Mutating a minibinder against a Corynebacterium HIT domain protein

The starting design was a helical minibinder of 79 residues, set mainly by its second and third helices against a HIT domain-containing protein from Corynebacterium. No affinity experiments underlie this account; its structures and binding outcomes are all predictions.

Target sequence: MASVFSKIINGELPARFVYRDETCVAFLSIEPLRYGHTLVVPIEEVDKWTDLDPQTWAHLNEVALEIGGAIKTAFNTPRTGYIIAGFDVPHTHIHLFPTEKMEEYDFAKAFDADNTDDAAMDEAAARIRQHLGCNEEGFREED

Starting binder sequence: SREERRARLAEELRALAKEALVRQGLSPELAEDIAEYVAEQGRRSGKEANRLIEHAKKKYGVPEADVERMRAIVERIRQ

Predicted complex (target, then binder):
């Protein structure tokens, strides 16, 4: 049975995409630690990141580096947080979020989805896409 | 109890969503997966449940009447 993230990748469920290529996608978490909290997800459905093909793992982190830089700049924070946990959805995903203090590394303090502002979420996604040069589906815009 | 009421309404939402999606031609397995997620979000987040319902309308052509029924259930869950 396909994971929720595979359904999002296939368009069967919606998400706010910020990046997409042949290997992975990235989209906003609906329960963010901070606005701009992004998930980087391989298209290949592999539960544990330690089971990924090495080339896929390397590519995920090249993408995470670029998105992490965009997040830091877009949200003007001194850091971008990086977490792999993996207990909630059995599909590898890297959490990237703008951050300025250690106390923000706490999923128990994340926004409830009902407590997010839709306009702020849309703006966060648009801001990240703008820094990456990506359209609303996450694809790099080609001139 | 409130929890029992919310669970019953979430199950009602799941069943309605599945039936609506199957009528639009989705396989029963995919319809069930989407419906379970809609119901899960109905209990956790009315906003995300409504986004999922709107997506079902746009992507799969779920009729406005079914959309309105699902949205009404989401509202009742959140009361």

From helix 2, binder Leu30, Ile34 and Tyr37 lay against a patch formed by target Val4, Glu12 and Leu13, while binder Asp33 and Arg44 made salt bridges to target Lys7 and Glu31. From helix 3, binder Leu52, His55 and Lys59 followed the target loop from Gly11 to Pro14. Binder Ser45, Gly46, Lys47 and Arg78 gathered around target Asp114. Each variant was made from, and compared with, the best design up to that point, called the reference.

For the first variant, tyrosine 37 to threonine, lysine 47 to glutamine and tyrosine 60 to asparagine, predicted binding was much lower. No reliable placement emerged. Binder Tyr37 had covered target Val4 and Leu13, Lys47 had paired with target Asp118, and Tyr60 had only grazed the Gly11 loop. Losing an aromatic ring or a charge pair could each have been costly, but their shares could not be separated.

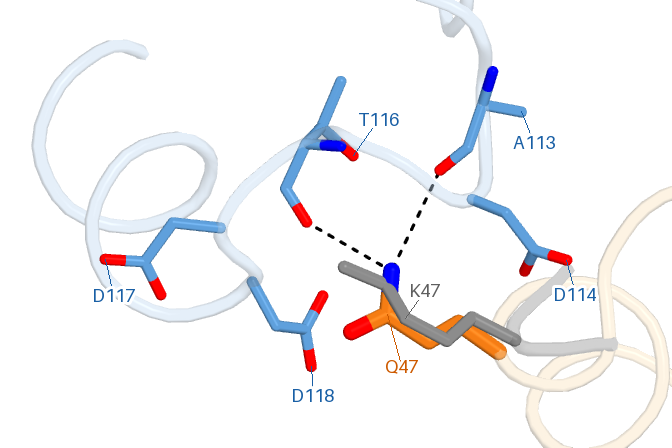
Lysine 47 to glutamine near target Asp114, Thr116 and Asp118, with the old side chain gray, the new one orange and target residues blue. These views use one predicted model apiece and draw its polar contacts as dashes; the text counts only contacts that most of the models share.

With arginine 51 changed to tryptophan, binding was likely to be poorer. This helix 3 arginine had sat close to the like charge of target Arg16. Tryptophan removed that pairing and rested against target Pro14, Ala15 and Arg16. Both changes looked helpful, so the contacts did not explain the result.

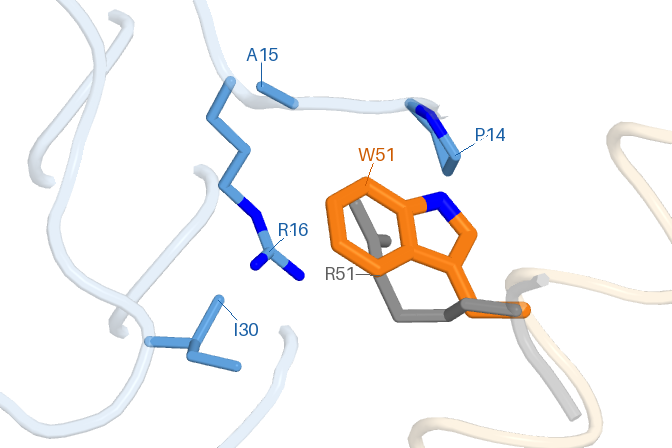
Arginine 51 to tryptophan beside target Pro14, Ala15, Arg16 and Ile30.

Arginine 44 to asparagine with arginine 78 to tyrosine was predicted to reduce binding. The arginines, in helices 2 and 4, had formed salt bridges to target Glu31 and Asp114 respectively. Their neutral replacements merely brushed Asp114, suggesting that positive charge was useful opposite at least one of these acids.

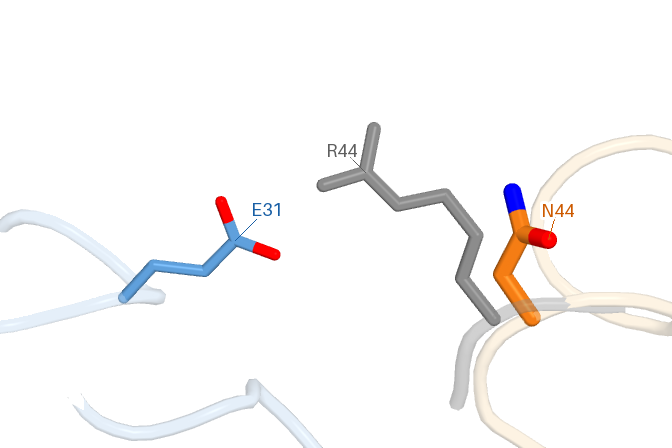
Arginine 44 to asparagine beside target Glu31.

For arginine 44 to methionine with arginine 51 to glutamine, computed binding was lower. The complex could not be modelled with confidence. Methionine could not replace the salt bridge to target Glu31, and any relief from neutralizing the binder near target Arg16 was apparently insufficient.

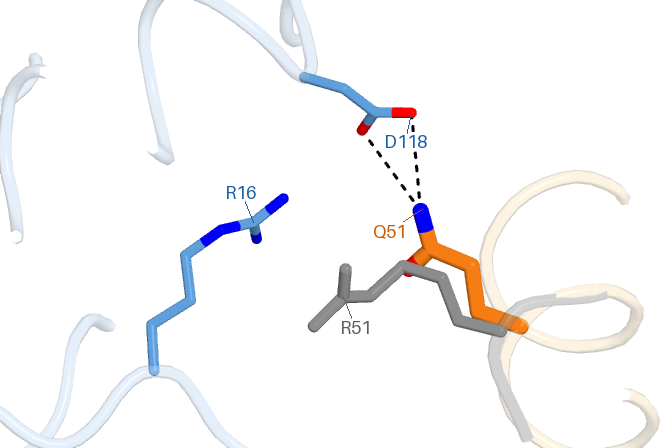
Arginine 51 to glutamine near target Arg16 and Asp118.

When histidine 55 became phenylalanine, binding was expected to be better. The helix 3 histidine had hydrogen-bonded to the backbone of target Gly11 and Glu12 while lying against Leu13 and Pro14. Phenylalanine gave up those bonds and spread over Glu12, Leu13 and Pro14, and binder Tyr60 gained a hydrogen bond to the Glu12 backbone. A nonpolar ring probably suited the leucine and proline surface better. This variant became the reference.

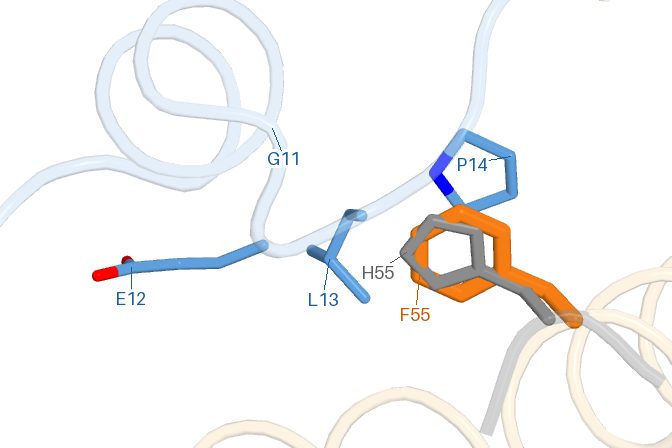
Histidine 55 to phenylalanine against target Gly11, Glu12, Leu13 and Pro14.

Glycine 46 to aspartate with glutamate 48 to aspartate was predicted to reduce binding sharply. At the start of helix 3, the Gly46 backbone had hydrogen-bonded to target Asp114. Asp46 instead brought a negative charge close to that acid, and binder Lys47 lost its own backbone bond to it. The shortened residue 48 left target Ile30 for Ala113. Repulsion was a plausible cause, although neither mutation was tested alone.

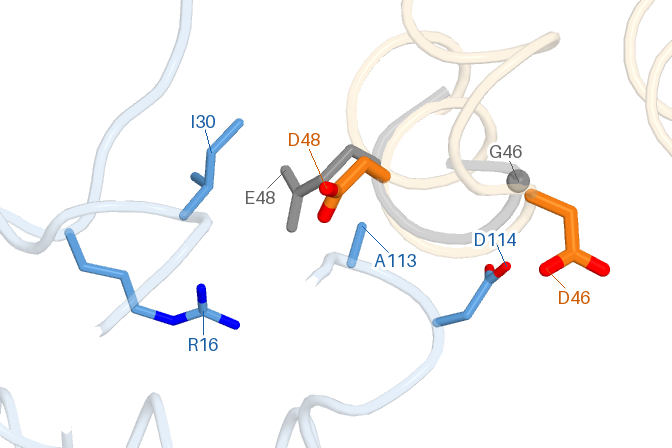
Glycine 46 and glutamate 48, each changed to aspartate, near target Arg16, Ile30, Ala113 and Asp114.

For arginine 44 to lysine, predicted binding held about steady. Lysine kept the salt bridge to target Glu31, suggesting that either long, positive side chain could serve here. The reference was unchanged.

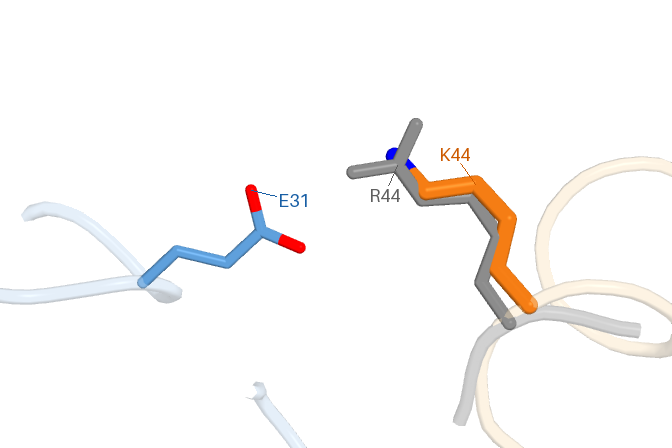
Arginine 44 to lysine beside target Glu31.

With phenylalanine 55 changed to leucine and arginine 78 to glutamine, binding was likely to be far poorer. The binder had no dependable position on the target. Leucine lacked the flat ring that had covered target Glu12, Leu13 and Pro14, and glutamine lacked the charge that had paired with target Asp114. Either loss might have been responsible.

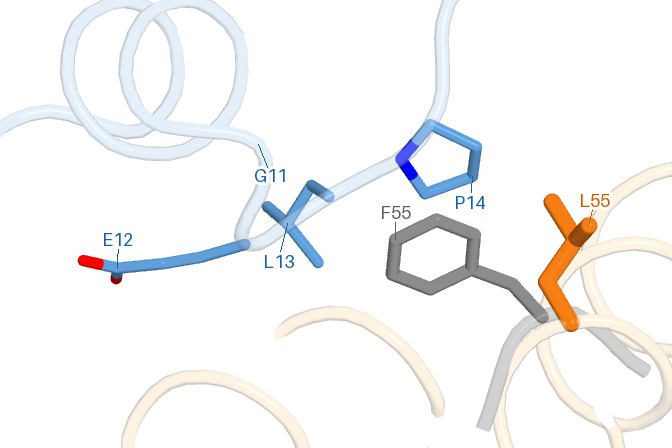
Phenylalanine 55 to leucine by the target loop from Gly11 to Pro14.

The prediction for isoleucine 34 to valine was reduced binding. Both side chains reached from helix 2 to target Leu13. Valine is shorter by one carbon, so it may have filled the space less snugly even though the contact survived.

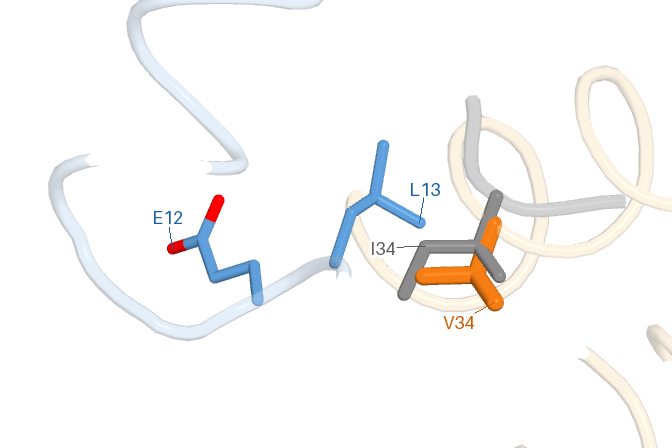
Isoleucine 34 to valine beside target Glu12 and Leu13.

For glutamine 41 to tryptophan, arginine 44 to lysine and glutamate 48 to glutamine together, modelled binding was higher. Binder Gln41, in helix 2, had scarcely reached target Ile30, whereas tryptophan lay across Ile30, Glu31 and Ala113. Lys44 retained the salt bridge to Glu31, and Gln48 stayed against Ile30 while shedding a negative charge. Lysine alone had made little difference, which pointed to the broader ring, the neutral amide or both. All three mutations were carried forward in the new reference.

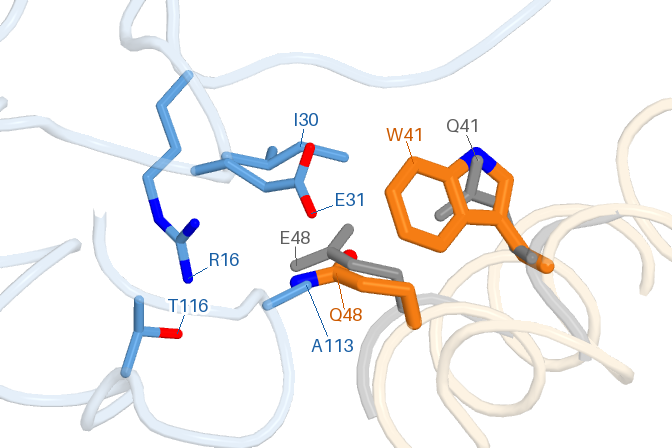
Glutamine 41 to tryptophan and glutamate 48 to glutamine near target Arg16, Ile30, Glu31, Ala113 and Thr116.

When leucine 52 became lysine, binding was expected to be far poorer. The model no longer settled on a credible complex. The leucine had rested on target Pro14 from helix 3, and a charged group there would probably have been partly buried against a ring that could not compensate for its lost water.

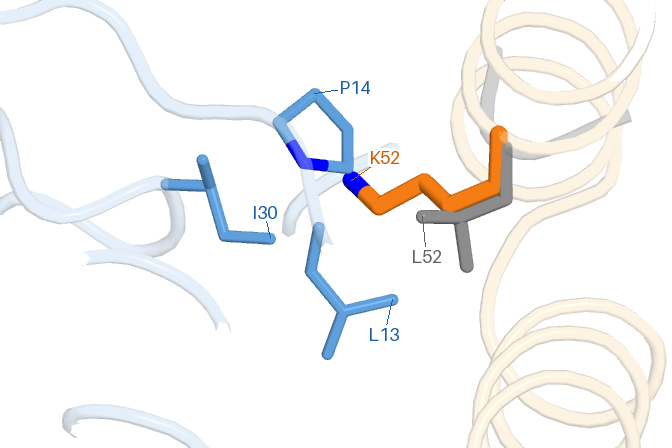
Leucine 52 to lysine near target Leu13, Pro14 and Ile30.

Lysine 47 to threonine with lysine 59 to arginine was predicted to enhance binding. Thr47 gave up the lysine's links to target Thr116 and Asp118, but kept the backbone hydrogen bond to Asp114 and added one through its hydroxyl. Farther along helix 3, Arg59 hydrogen-bonded to the backbone of target Gly11, which the lysine had by then only skimmed. Binder Arg51 also gained bonds to the backbone of target Ala113 and Thr116 and was no longer close to Arg16. The benefit may have come from any part of this network, and both mutations entered the reference.

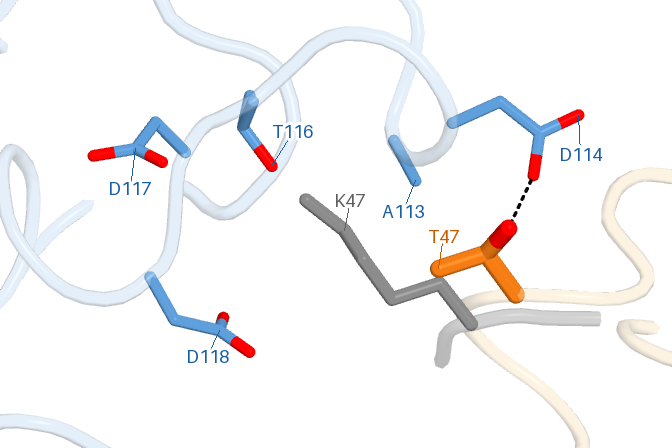
Lysine 47 to threonine beside target Ala113, Asp114, Thr116, Asp117 and Asp118.

For arginine 2 to glutamate, valine 38 to isoleucine and methionine 70 to leucine, computed binding was essentially level. These positions, in helices 1, 2 and 4, made no lasting contact with the target before or after mutation. The reference stayed as it was.

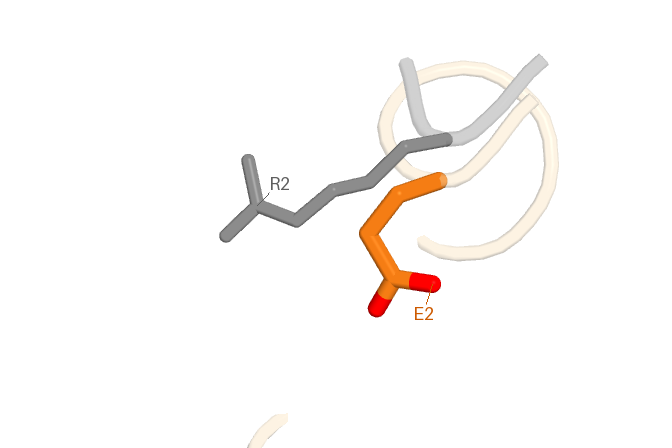
Arginine 2 to glutamate, with no target residue near enough to show.

With aspartate 33 changed to asparagine, serine 45 to threonine and arginine 59 to lysine, binding was likely to be much poorer. Where the binder sat became uncertain. Asp33 had made a salt bridge to target Lys7, the loop residue Ser45 a hydrogen bond to target Asp114, and Arg59 one to the Gly11 backbone. Although each mutation looked conservative, together they removed a charge, added a branch and replaced a guanidinium group, and none could be singled out.

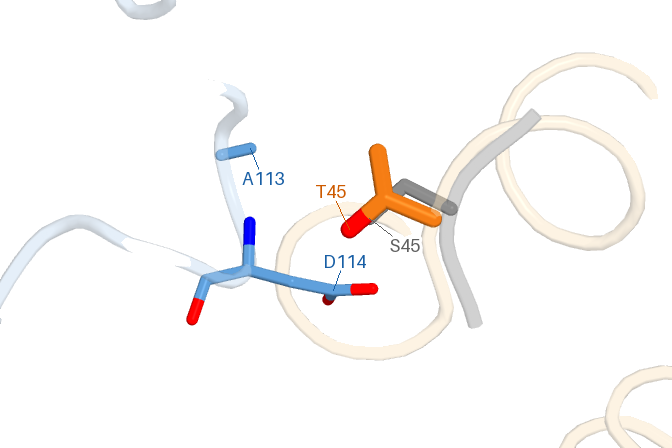
Serine 45 to threonine beside target Ala113 and Asp114.

Methionine 70 to leucine alone was predicted to do little to binding. Neither side chain engaged the target from this helix 4 position, and the mutation was not kept.

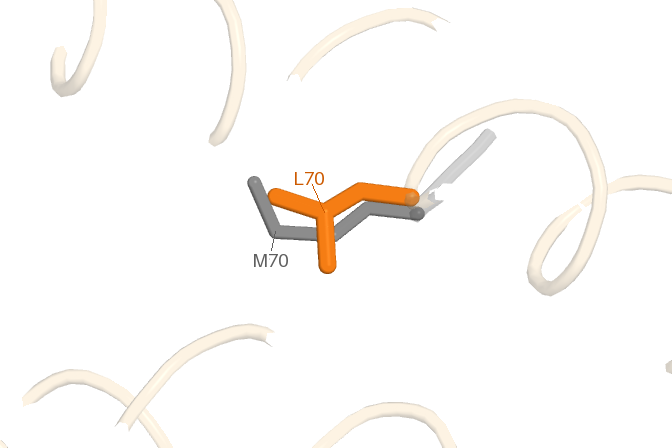
Methionine 70 to leucine, with no target residue within drawing range.

For aspartate 33 to methionine with phenylalanine 55 to glutamine, predicted binding was far lower. No trustworthy arrangement of the two proteins was found. Methionine could not pair by charge with target Lys7, and glutamine put a flexible polar group where a ring had covered target Leu13 and Pro14. Either change could have undermined the interface.

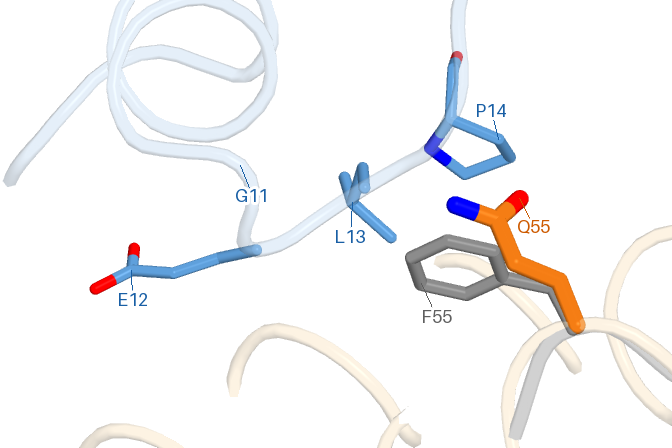
Phenylalanine 55 to glutamine by target Gly11 to Pro14, with the variant laid onto the earlier design's pose.

When glutamine 48 became leucine, binding was expected to be much poorer. Leucine touched target Ile30 and Ala113 just as glutamine had, but its neighbors changed. Binder Trp41 lost contact with target Glu31 and Ala113, Thr47 lost its backbone bond to Asp114, and Arg51 again approached target Arg16, while Ser45 came against Ala113. The branched, nonpolar side chain appeared to unsettle the surrounding network.

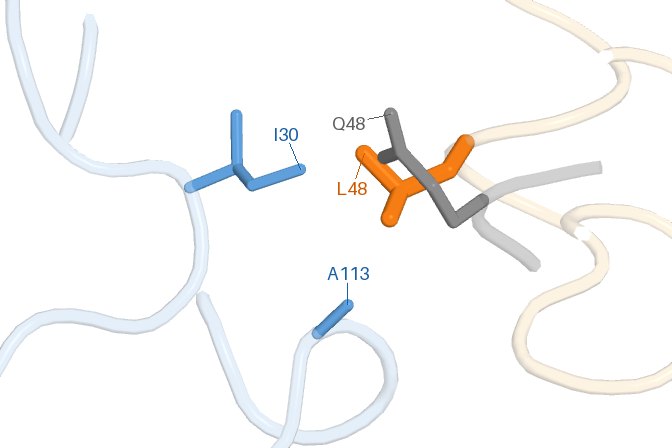
Glutamine 48 to leucine beside target Ile30 and Ala113.

The prediction for arginine 2 to glutamate with asparagine 50 to methionine was little change in binding. Although residue 50 belonged to helix 3, neither it nor residue 2 had a steady target partner in either form. Neither mutation was retained.

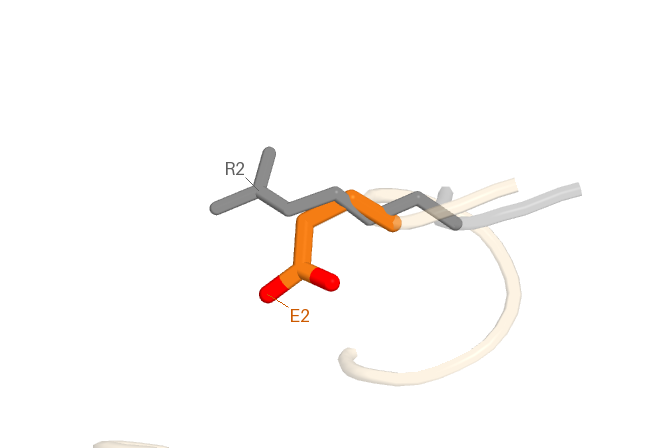
Arginine 2 to glutamate, without any nearby target residue.

For arginine 2 to glutamate, valine 38 to isoleucine and lysine 58 to glutamate, modelled binding was about the same. None of these binder positions consistently touched the target, which probably explained why even charge reversals were tolerated. The reference stood.

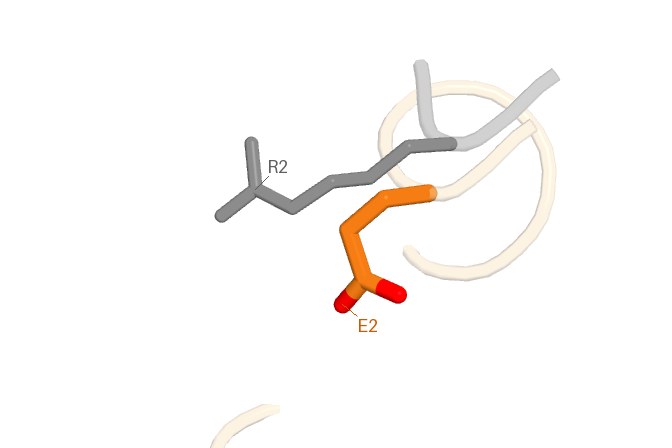
Arginine 2 to glutamate, too far from the target for its residues to appear.

The best design overall was therefore the reference established at the twelfth variant. It carried Trp41, Lys44, Thr47, Gln48, Phe55 and Arg59, had a confidently modelled interface, and was predicted to bind far better than the starting design.

Final binder sequence: SREERRARLAEELRALAKEALVRQGLSPELAEDIAEYVAEWGRKSGTQANRLIEFAKKRYGVPEADVERMRAIVERIRQ

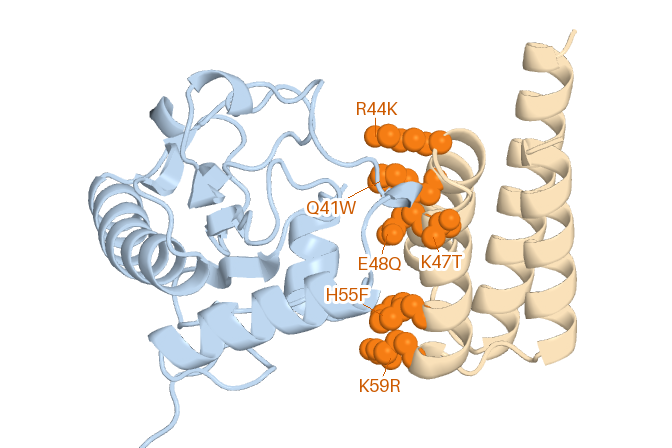
The whole final complex, with the target pale blue, the binder pale orange and side chains that differ from the start as orange spheres.

Along the target's Gly11 to Pro14 loop, the predictions favored close nonpolar coverage: isoleucine rather than valine at binder position 34, leucine at 52 and phenylalanine at 55, with Leu30 and Tyr37 alongside. Around that patch, binder Asp33 paired with target Lys7, and Arg59 and Tyr60 hydrogen-bonded to the loop backbone. Over target Ile30 and Ala113, the favored combination was a large ring at binder position 41 and a neutral amide at 48.

Near target Asp114, the predictions favored small hydrogen-bonding residues, binder Ser45 and Thr47, supported by Arg51, which in the final model reached the target backbone and Asp118. Variants that removed the positive charge at 44 or 78 fared worse, though always alongside another mutation, and neither residue was among the final contacts. Positions 2, 38, 50, 58 and 70 tolerated the changes tried. The predictions argued against lysine at 52, leucine at 48, tryptophan at 51 and, less certainly, an acid at 46 facing target Asp114.